Design review of a minibinder for a bacterial flavodoxin-like protein

A tryptophan, flanked by a tyrosine and a phenylalanine, is the landmark of the site on this target, a bacterial flavodoxin-like fold domain-containing protein. The binder is a helical minibinder of 72 residues. All structures here are computer models, and every effect on binding is a prediction drawn from them, not a measurement.

Target sequence: MPKTLIILAHPDLSQSVVNKQWAAALKQHADRFTVHELYAAYPQGKIDVAAEQKLIEAHGALVWQFPVYWFNCPPLLKQWFDDVLTHGWAYGSKGKALTGRKIALAVSLGAPAEDYRADGAVGCSVADVLRPFELTAKYCGADYRPPFAFHTIDSNAGYSEAARKAVEQSAADYLARLEALQQA

Starting binder: MSIEEYLKDPENKEQREEFLKQYREYKELVKENDRKGGTIEDLREIQRKFREKVEKEFGISVLFFFIQNRNI

Predicted structure:
């Protein structure tokens, strides 16, 4: 079974409470997961398109992992979509690289789940926020799978012990979700 | 912008002392939850109640502070 590729887009992973733990959990299973840290690979923002495309071709399922900033992804991941998903590779009559490929999102969110409702402070669901990525994957012919989402508890002064345990559990849940993704 | 930065703004001076009092009370409830071995669900309820009280009493939205959290 080919390994799952995680394209992790966090601008400062060393300071991440959530995405750092998720990455660490996946790296303990390097026989099944490749964690590709986009900001570390391209500190100058010059994405090597051919290298990214070859990396995807060498893997099975693809996961886009990022924190939700301003209801969207970090800018380098947006650039990755614009640069890497080329006509004749990702879409178009000869662009079959993503056809039937399992693609899922893995996102951390600062605001609590109750805000992501029609009657909540955000006013729409997480699924609504993630729709552009779903549409991107589907337009390229991928098998878009349900996202993994974790709502952090922000205390401005850091995380309480209960919150830290919840982040630890989220990493275990994420690992289990990606193992299930591989089997589906 | 952090809540701390928001409260340092002179335009919010009048609100500062009462908010800080309530913020200290909130932080004590969070610490007590940890000492009791409280769940994440208990913690979310403490935070929801604090948020509702602050938004109602001070007419501010804390959603902005949640979406500005870059360390997630």
């Amino acid at each position: 079974m080919p390994k799952t590729l995680i394209i992790l887009a966090h601008p400062d992973l060393s300071q991440s409470v959530v995405n750092k733990q998720w990455a660490a959990a996946l790296k303990q299973h390097a026989d099944r997961f490749t964690v590709h840290e986009l900001y570390a690979a391209y500190p100058q923002g010059k994405i090597d398109v051919a290298a990214e495309q070859k990396l995807i071709e060498a893997h099975g399922a693809l996961v886009w992992q990022f924190p939700v900033y301003w209801f969207n992804c970090p800018p380098l991941l947006k650039q990755w979509f614009d640069d890497v998903l080329t006509h004749g590779w990702a879409y178009g009559s000869k662009g079959k690289a993503l056809t039937g490929r399992k693609i899922a999102l893995a996102v951390s969110l600062g605001a609590p789940a109750e805000d992501y409702r029609a009657d909540g402070a955000v006013g729409c669901s997480v699924a609504d926020v993630l729709r552009p990525f779903e549409l991107t994957a589907k337009y390229c012919g991928a098998d878009y799978r349900p996202p993994f989402a974790f709502h952090t508890i922000d205390s401005n002064a850091g995380y309480s012990e209960a919150a830290r345990k919840a982040v630890e559990q989220s990493a275990a849940d994420y690992l289990a979700r990606l193992e299930a993704l591989q089997q589906a | 912008m952090s809540i701390e930065e928001y409260l340092k703004d002179p335009e919010n001076k009048e609100q500062r002392e009462e908010f800080l009092k309530q913020y200290r009370e909130y932080k004590e409830l969070v610490k007590e939850n940890d000492r009791k071995g409280g769940t994440i669900e208990d913690l979310r309820e403490i935070q929801r109640k604090f948020r509702e009280k602050v938004e109602k009493e001070f007419g501010i939205s804390v959603l902005f502070f949640f979406i500005q959290n870059r360390n997630i």

The tryptophan is target W70. The starting binder's tail runs past it and ends among target P67, S108, L109 and T152, while the binder's second and third helices cover the target stretch from H151 to A166. Each candidate is built on and compared with the reference, the best design up to that point.

The first candidate combines F66Y and N71D. Binder F66, in the fourth helix, lies against target G110, A111, P112 and D154, while tail residue N71 touches target Q15 and shares a backbone hydrogen bond with V17. The pair is predicted to render the binder stickier toward the target, and both changes are kept. Y66 stays on target G110 through P112, and D71 retains the backbone bond while meeting target Y159. Aspartate may suit the nearby hydroxyl groups, but the changes cannot be credited separately.

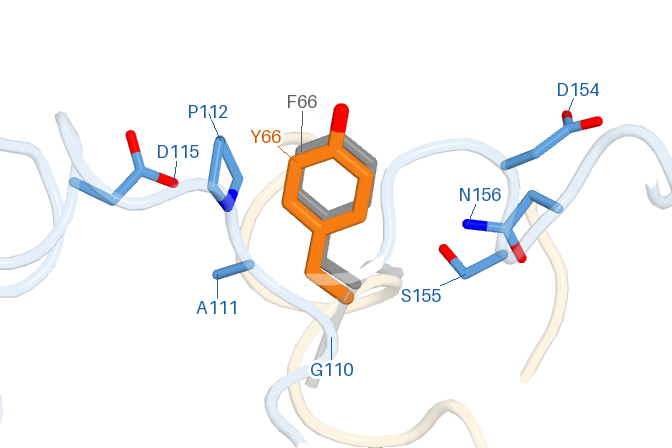
F66Y near target G110, A111, P112 and D154, with the old side chain in gray, the new one in orange and target residues in blue. Throughout, dashed lines are the polar contacts of just the one model drawn; the text goes by what most predictions agree on, which may be fewer bonds.

Next come D9T and I72V. Binder D9 is a loop residue with no lasting target contact. The terminal I72 nestles among target P67, Y69, S108, L109, G110 and T152, its backbone bonded to S16 and N19. The computed summary is a neutral change, so the reference stands. T9 also stays off the target. V72 touches less of the pocket but keeps the backbone bonds and adds a bond to target S108, which may offset the smaller side chain.

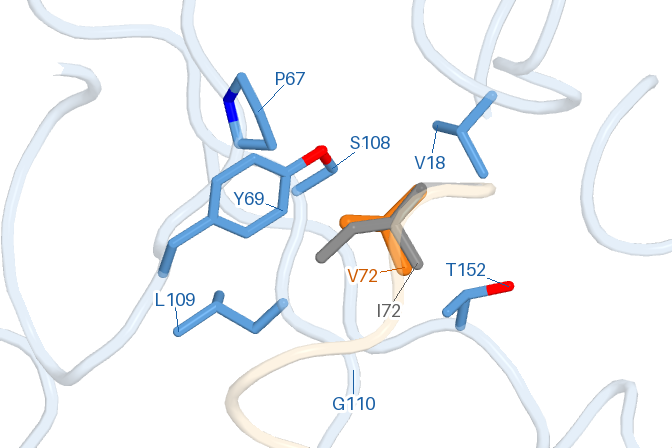
I72V among target P67, Y69, S108, L109 and T152.

L7I alters a first-helix leucine that has no steady contact with the target. Should it be adopted, the target is expected to be held about equally tightly, and it is left out. The isoleucine makes no contact either, as fits a conservative swap outside the interface.

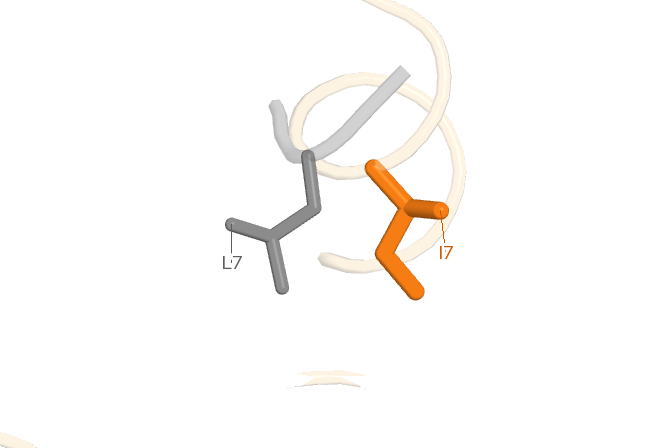
L7I, with no target residue near enough to draw.

The following candidate carries I40V, V62T and I67L. Binder I40, in the third helix, rests on target I153 and A166. V62, in the fourth, has no regular partner, and I67 leans on target W70 and F71. In the model, the trio makes the binder stickier, and it becomes the reference. V40 keeps the same partners, T62 stays clear, and L67 touches only target F71, while binder Y66 slips off G110 and P112. These contacts do not explain the gain.

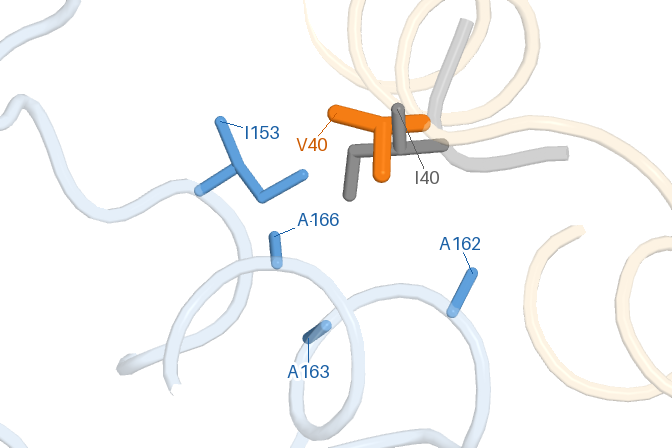
I40V beside target I153, A162, A163 and A166.

R70P replaces a tail arginine whose backbone hydrogen-bonds to target Y69. The predicted verdict is an improvement, and the proline is carried forward. Its backbone bonds to target H10 instead, and it sits against target Q15. Elsewhere, binder I3 gains a bond to target N156, V30 reaches A157, and V40 trades A166 for A162, though binder N69 loses its bond to S155. Proline restricts backbone rotation, so it plausibly holds the tail in a shape that fits.

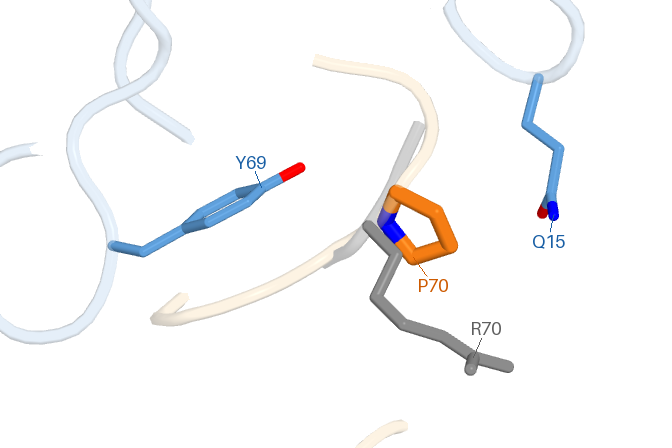
R70P near target Q15 and Y69.

Y23D, Y66F and I72G arrive together. Binder Y23, in the second helix, hydrogen-bonds to the backbone of target N156. Y66 now touches target G110, A111 and D154, and I72 fills the terminal pocket. With these changes the target is predicted to be held far more weakly, and none is retained. D23 loses contact, F66 keeps only target D154, and G72 gives up the pocket for a backbone bond to target S155. Binder I3 also leaves N156. Glycine's lack of a side chain and added flexibility make it a likely contributor, though the blame cannot be divided.

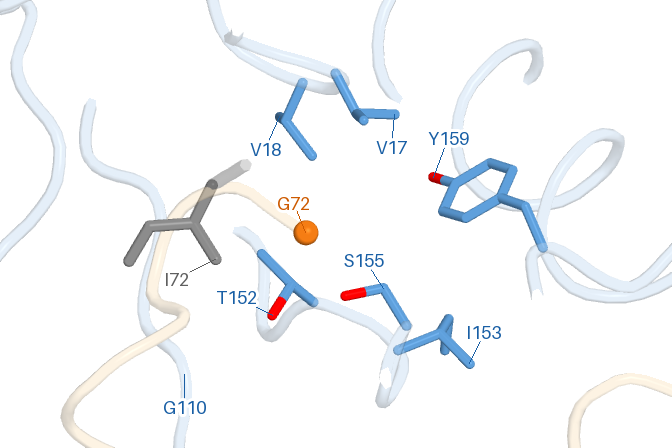
I72G near target V17, V18, G110, T152 and S155.

I72V now returns alone, again shortening the residue seated between target P67, L109 and T152. In this model it leaves the binder no more or less sticky, and isoleucine stays. Valine keeps the backbone bonds to target S16 and N19, again adds S108, and rests only on S108 and L109. The pocket apparently tolerates a smaller branched residue as long as the backbone stays anchored.

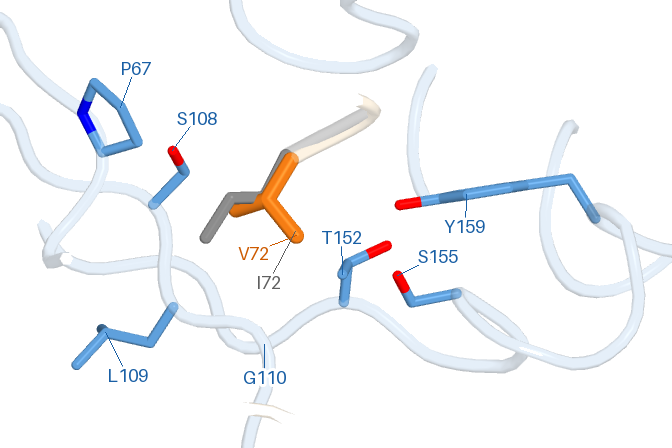
I72V beside target P67, S108, L109, G110 and T152.

Another candidate pairs L43T with D71Q. Binder L43, in the third helix, covers target I153, A162 and A163. D71 now has backbone bonds to target V17 and V18, plus hydrogen bonds to S155 and Y159. In sum, the prediction is a large setback, and the pair is dropped. T43 touches target I153 and D154 but neither alanine, while Q71 keeps the backbone bonds and loses those to S155 and Y159. Either a less well covered hydrophobic patch or the missing aspartate bonds could be responsible.

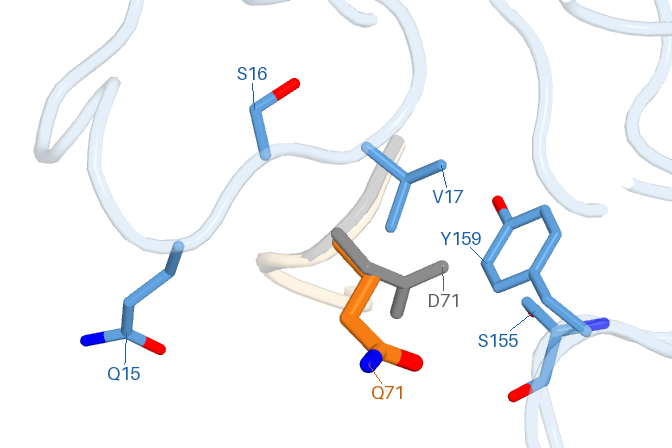
D71Q near target V17, S155 and Y159.

D34Y changes a second-helix aspartate that lies against target S160 and E161 and hydrogen-bonds to the backbone of E161 and A162, despite the like charge on E161. Were it adopted, the predicted hold would be far weaker, so aspartate stays. The model cannot place this binder reliably. Target E161 and A162 begin a helix, where exposed backbone amides favor a small acidic partner. A bulky tyrosine probably cannot supply that cap.

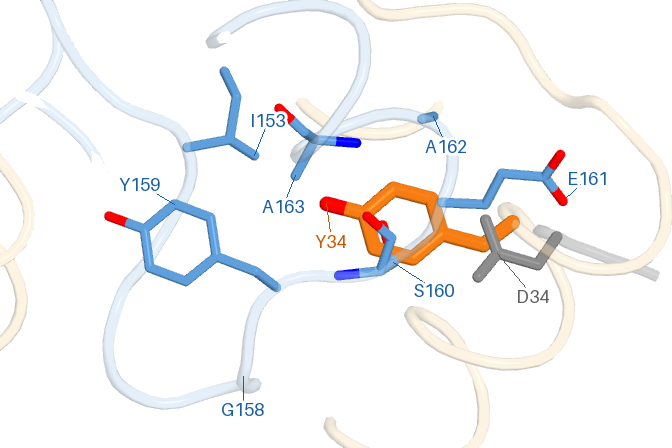
D34Y laid onto the earlier design's pose, near target S160, E161, A162 and A163.

Y26E is then tried with Y66W. Binder Y26, in the second helix, hydrogen-bonds to target D154 and touches A157, while Y66 lies on target G110, A111 and D154. The modeled binder becomes far less sticky, and both changes are set aside. No trustworthy pose emerges. Glutamate might be repelled by target D154, and tryptophan might be too large for its place, but neither idea is tested alone.

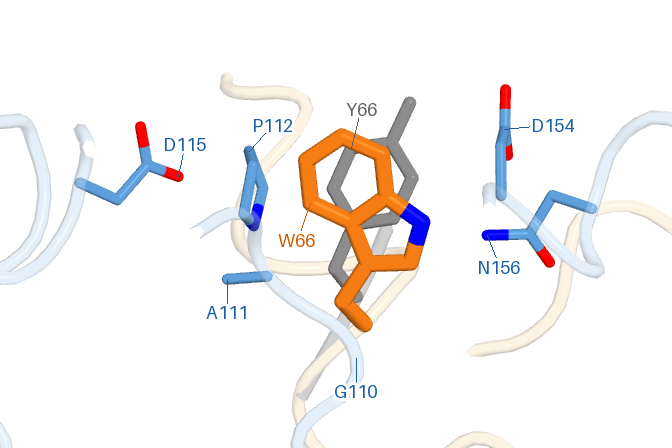
Y66W near target G110, A111, P112 and D154.

Q22E adds a negative charge at a second-helix position with no persistent target contact. The expected effect is neutral, and the reference is unchanged. E22 likewise stays out of reach, which presumably makes its charge unimportant.

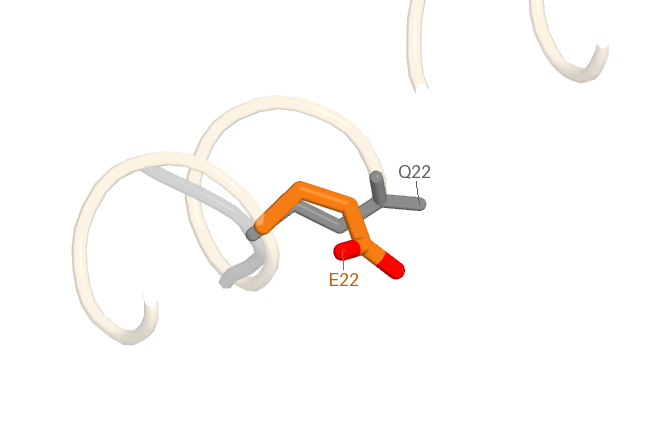
Q22E, with no target residue close enough to show.

The next candidate makes Y26L, R51V and P70S. Binder Y26 bonds to target D154, R51 in the third helix forms a salt bridge with target D115, and P70 meets target H10 and Q15. Should the set be adopted, the target is predicted to be held much more weakly, so it goes no further. The binder's position becomes uncertain. It gives up a hydroxyl, a positive charge and the proline's rigidity at once, and any of these losses could matter.

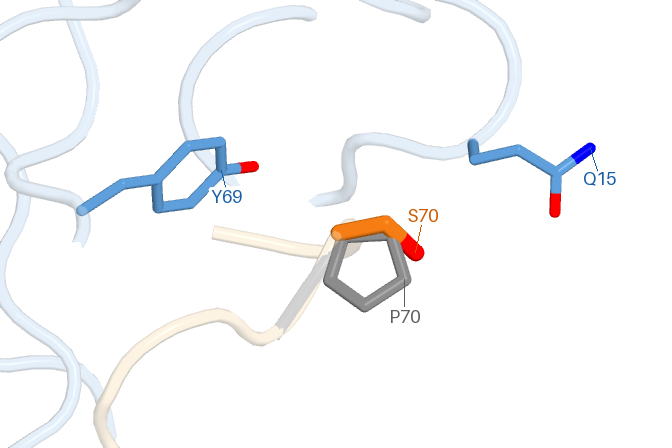
P70S near target Q15 and Y69.

I3L alters a first-helix residue that touches target N156 and bonds to it through the backbone. The change is computed to render the binder less sticky, and isoleucine remains. L3 has no steady contact, binder D71 loses its bond to target Y159, and Y26 and V40 lose some packing. Isoleucine's branching close to the backbone may help seat this end of the binder, with effects that spread across the interface.

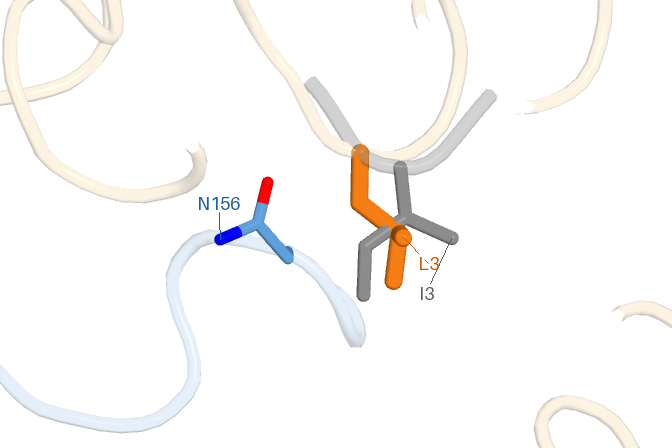
I3L beside target N156.

Y23F and D71E follow. Binder Y23 bonds to the backbone of target N156, and D71 bonds to target S155 and Y159. The predicted result is a major setback, and neither is kept. F23 touches N156 but lacks the hydroxyl to bond with it. E71 keeps its backbone bonds and S155 but loses Y159. Both longer residues tried at binder position 71 miss that bond, suggesting that length matters, although each comes with another change.

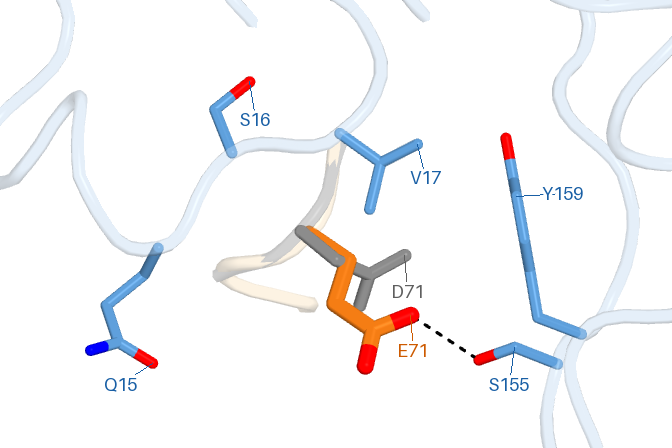
D71E near target V17, S155 and Y159.

Q15I changes the binder's own Q15, a second-helix residue with no stable contact on the target. With it adopted, the target is expected to be held more tightly, and this candidate becomes the reference. I15 makes no contact either, and binder V30 leaves target A157. The contacts offer no explanation, though an effect on the binder's own fold is possible.

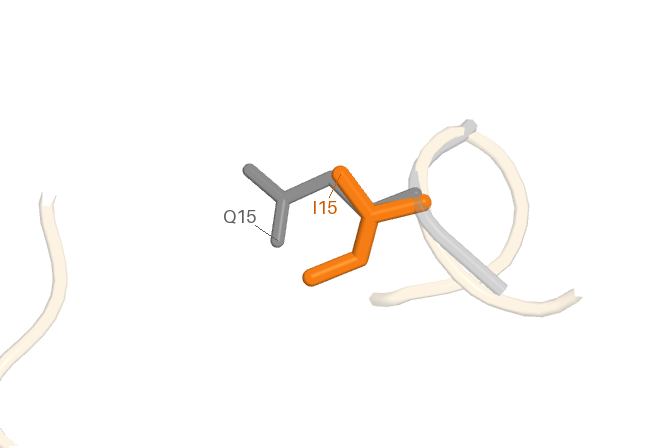
Binder change Q15I, with no target residue within drawing range.

L63R replaces a fourth-helix leucine resting on target A121 and V122. In the model it makes the binder far less sticky, and leucine stays. R63 keeps A121, loses V122 and forms a salt bridge with target D115, while binder R51 switches from D115 to E114. The new bridge seems merely to displace an existing one, at the cost of hydrophobic contact.

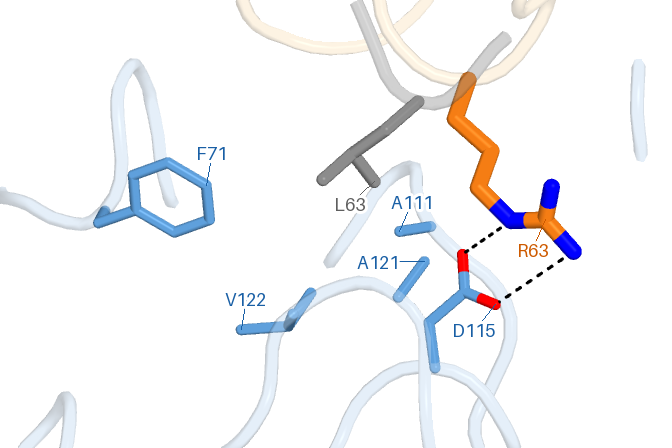
L63R near target D115, A121 and V122.

The best design overall is the Q15I candidate, which also carries I40V, V62T, Y66 from F66Y, I67L, R70P and N71D. It is predicted to bind far better than the starting design, and its interface is modeled with confidence.

Final binder: MSIEEYLKDPENKEIREEFLKQYREYKELVKENDRKGGTVEDLREIQRKFREKVEKEFGISTLFFYLQNPDI

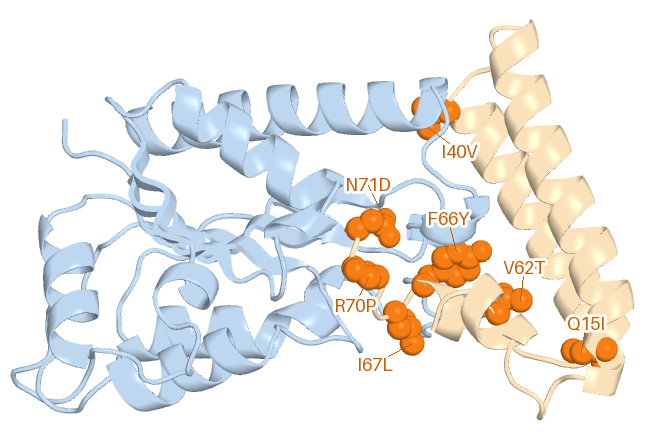
The final complex, with the target in pale blue, the binder in pale orange and side chains that differ from the start as orange spheres.

For this target, the predictions favor a firmly anchored tail: proline at binder position 70, a short acidic residue at 71 facing target S155 and Y159, and isoleucine or valine at 72 in the pocket by target S108 and L109. Binder L67 and Q68 cover target W70 in the final model. Single changes also support keeping binder D34 at the start of the target's E161 helix, L63 on target A121 and V122, and I3 against N156, along with the unexplained benefit of binder I15.

Less certain, because they come from combined changes, are the preferences for tyrosines at binder positions 23, 26 and 66, aliphatic residues at 40 and 43 over target I153, and R51 opposite target D115. The same caution applies to aspartate at 71. The predictions argue against a bulky ring at binder position 34 and an arginine at 63 and, more tentatively, against glycine at 72, longer side chains at 71 and removing the tyrosine hydroxyls that bond to target D154 and N156.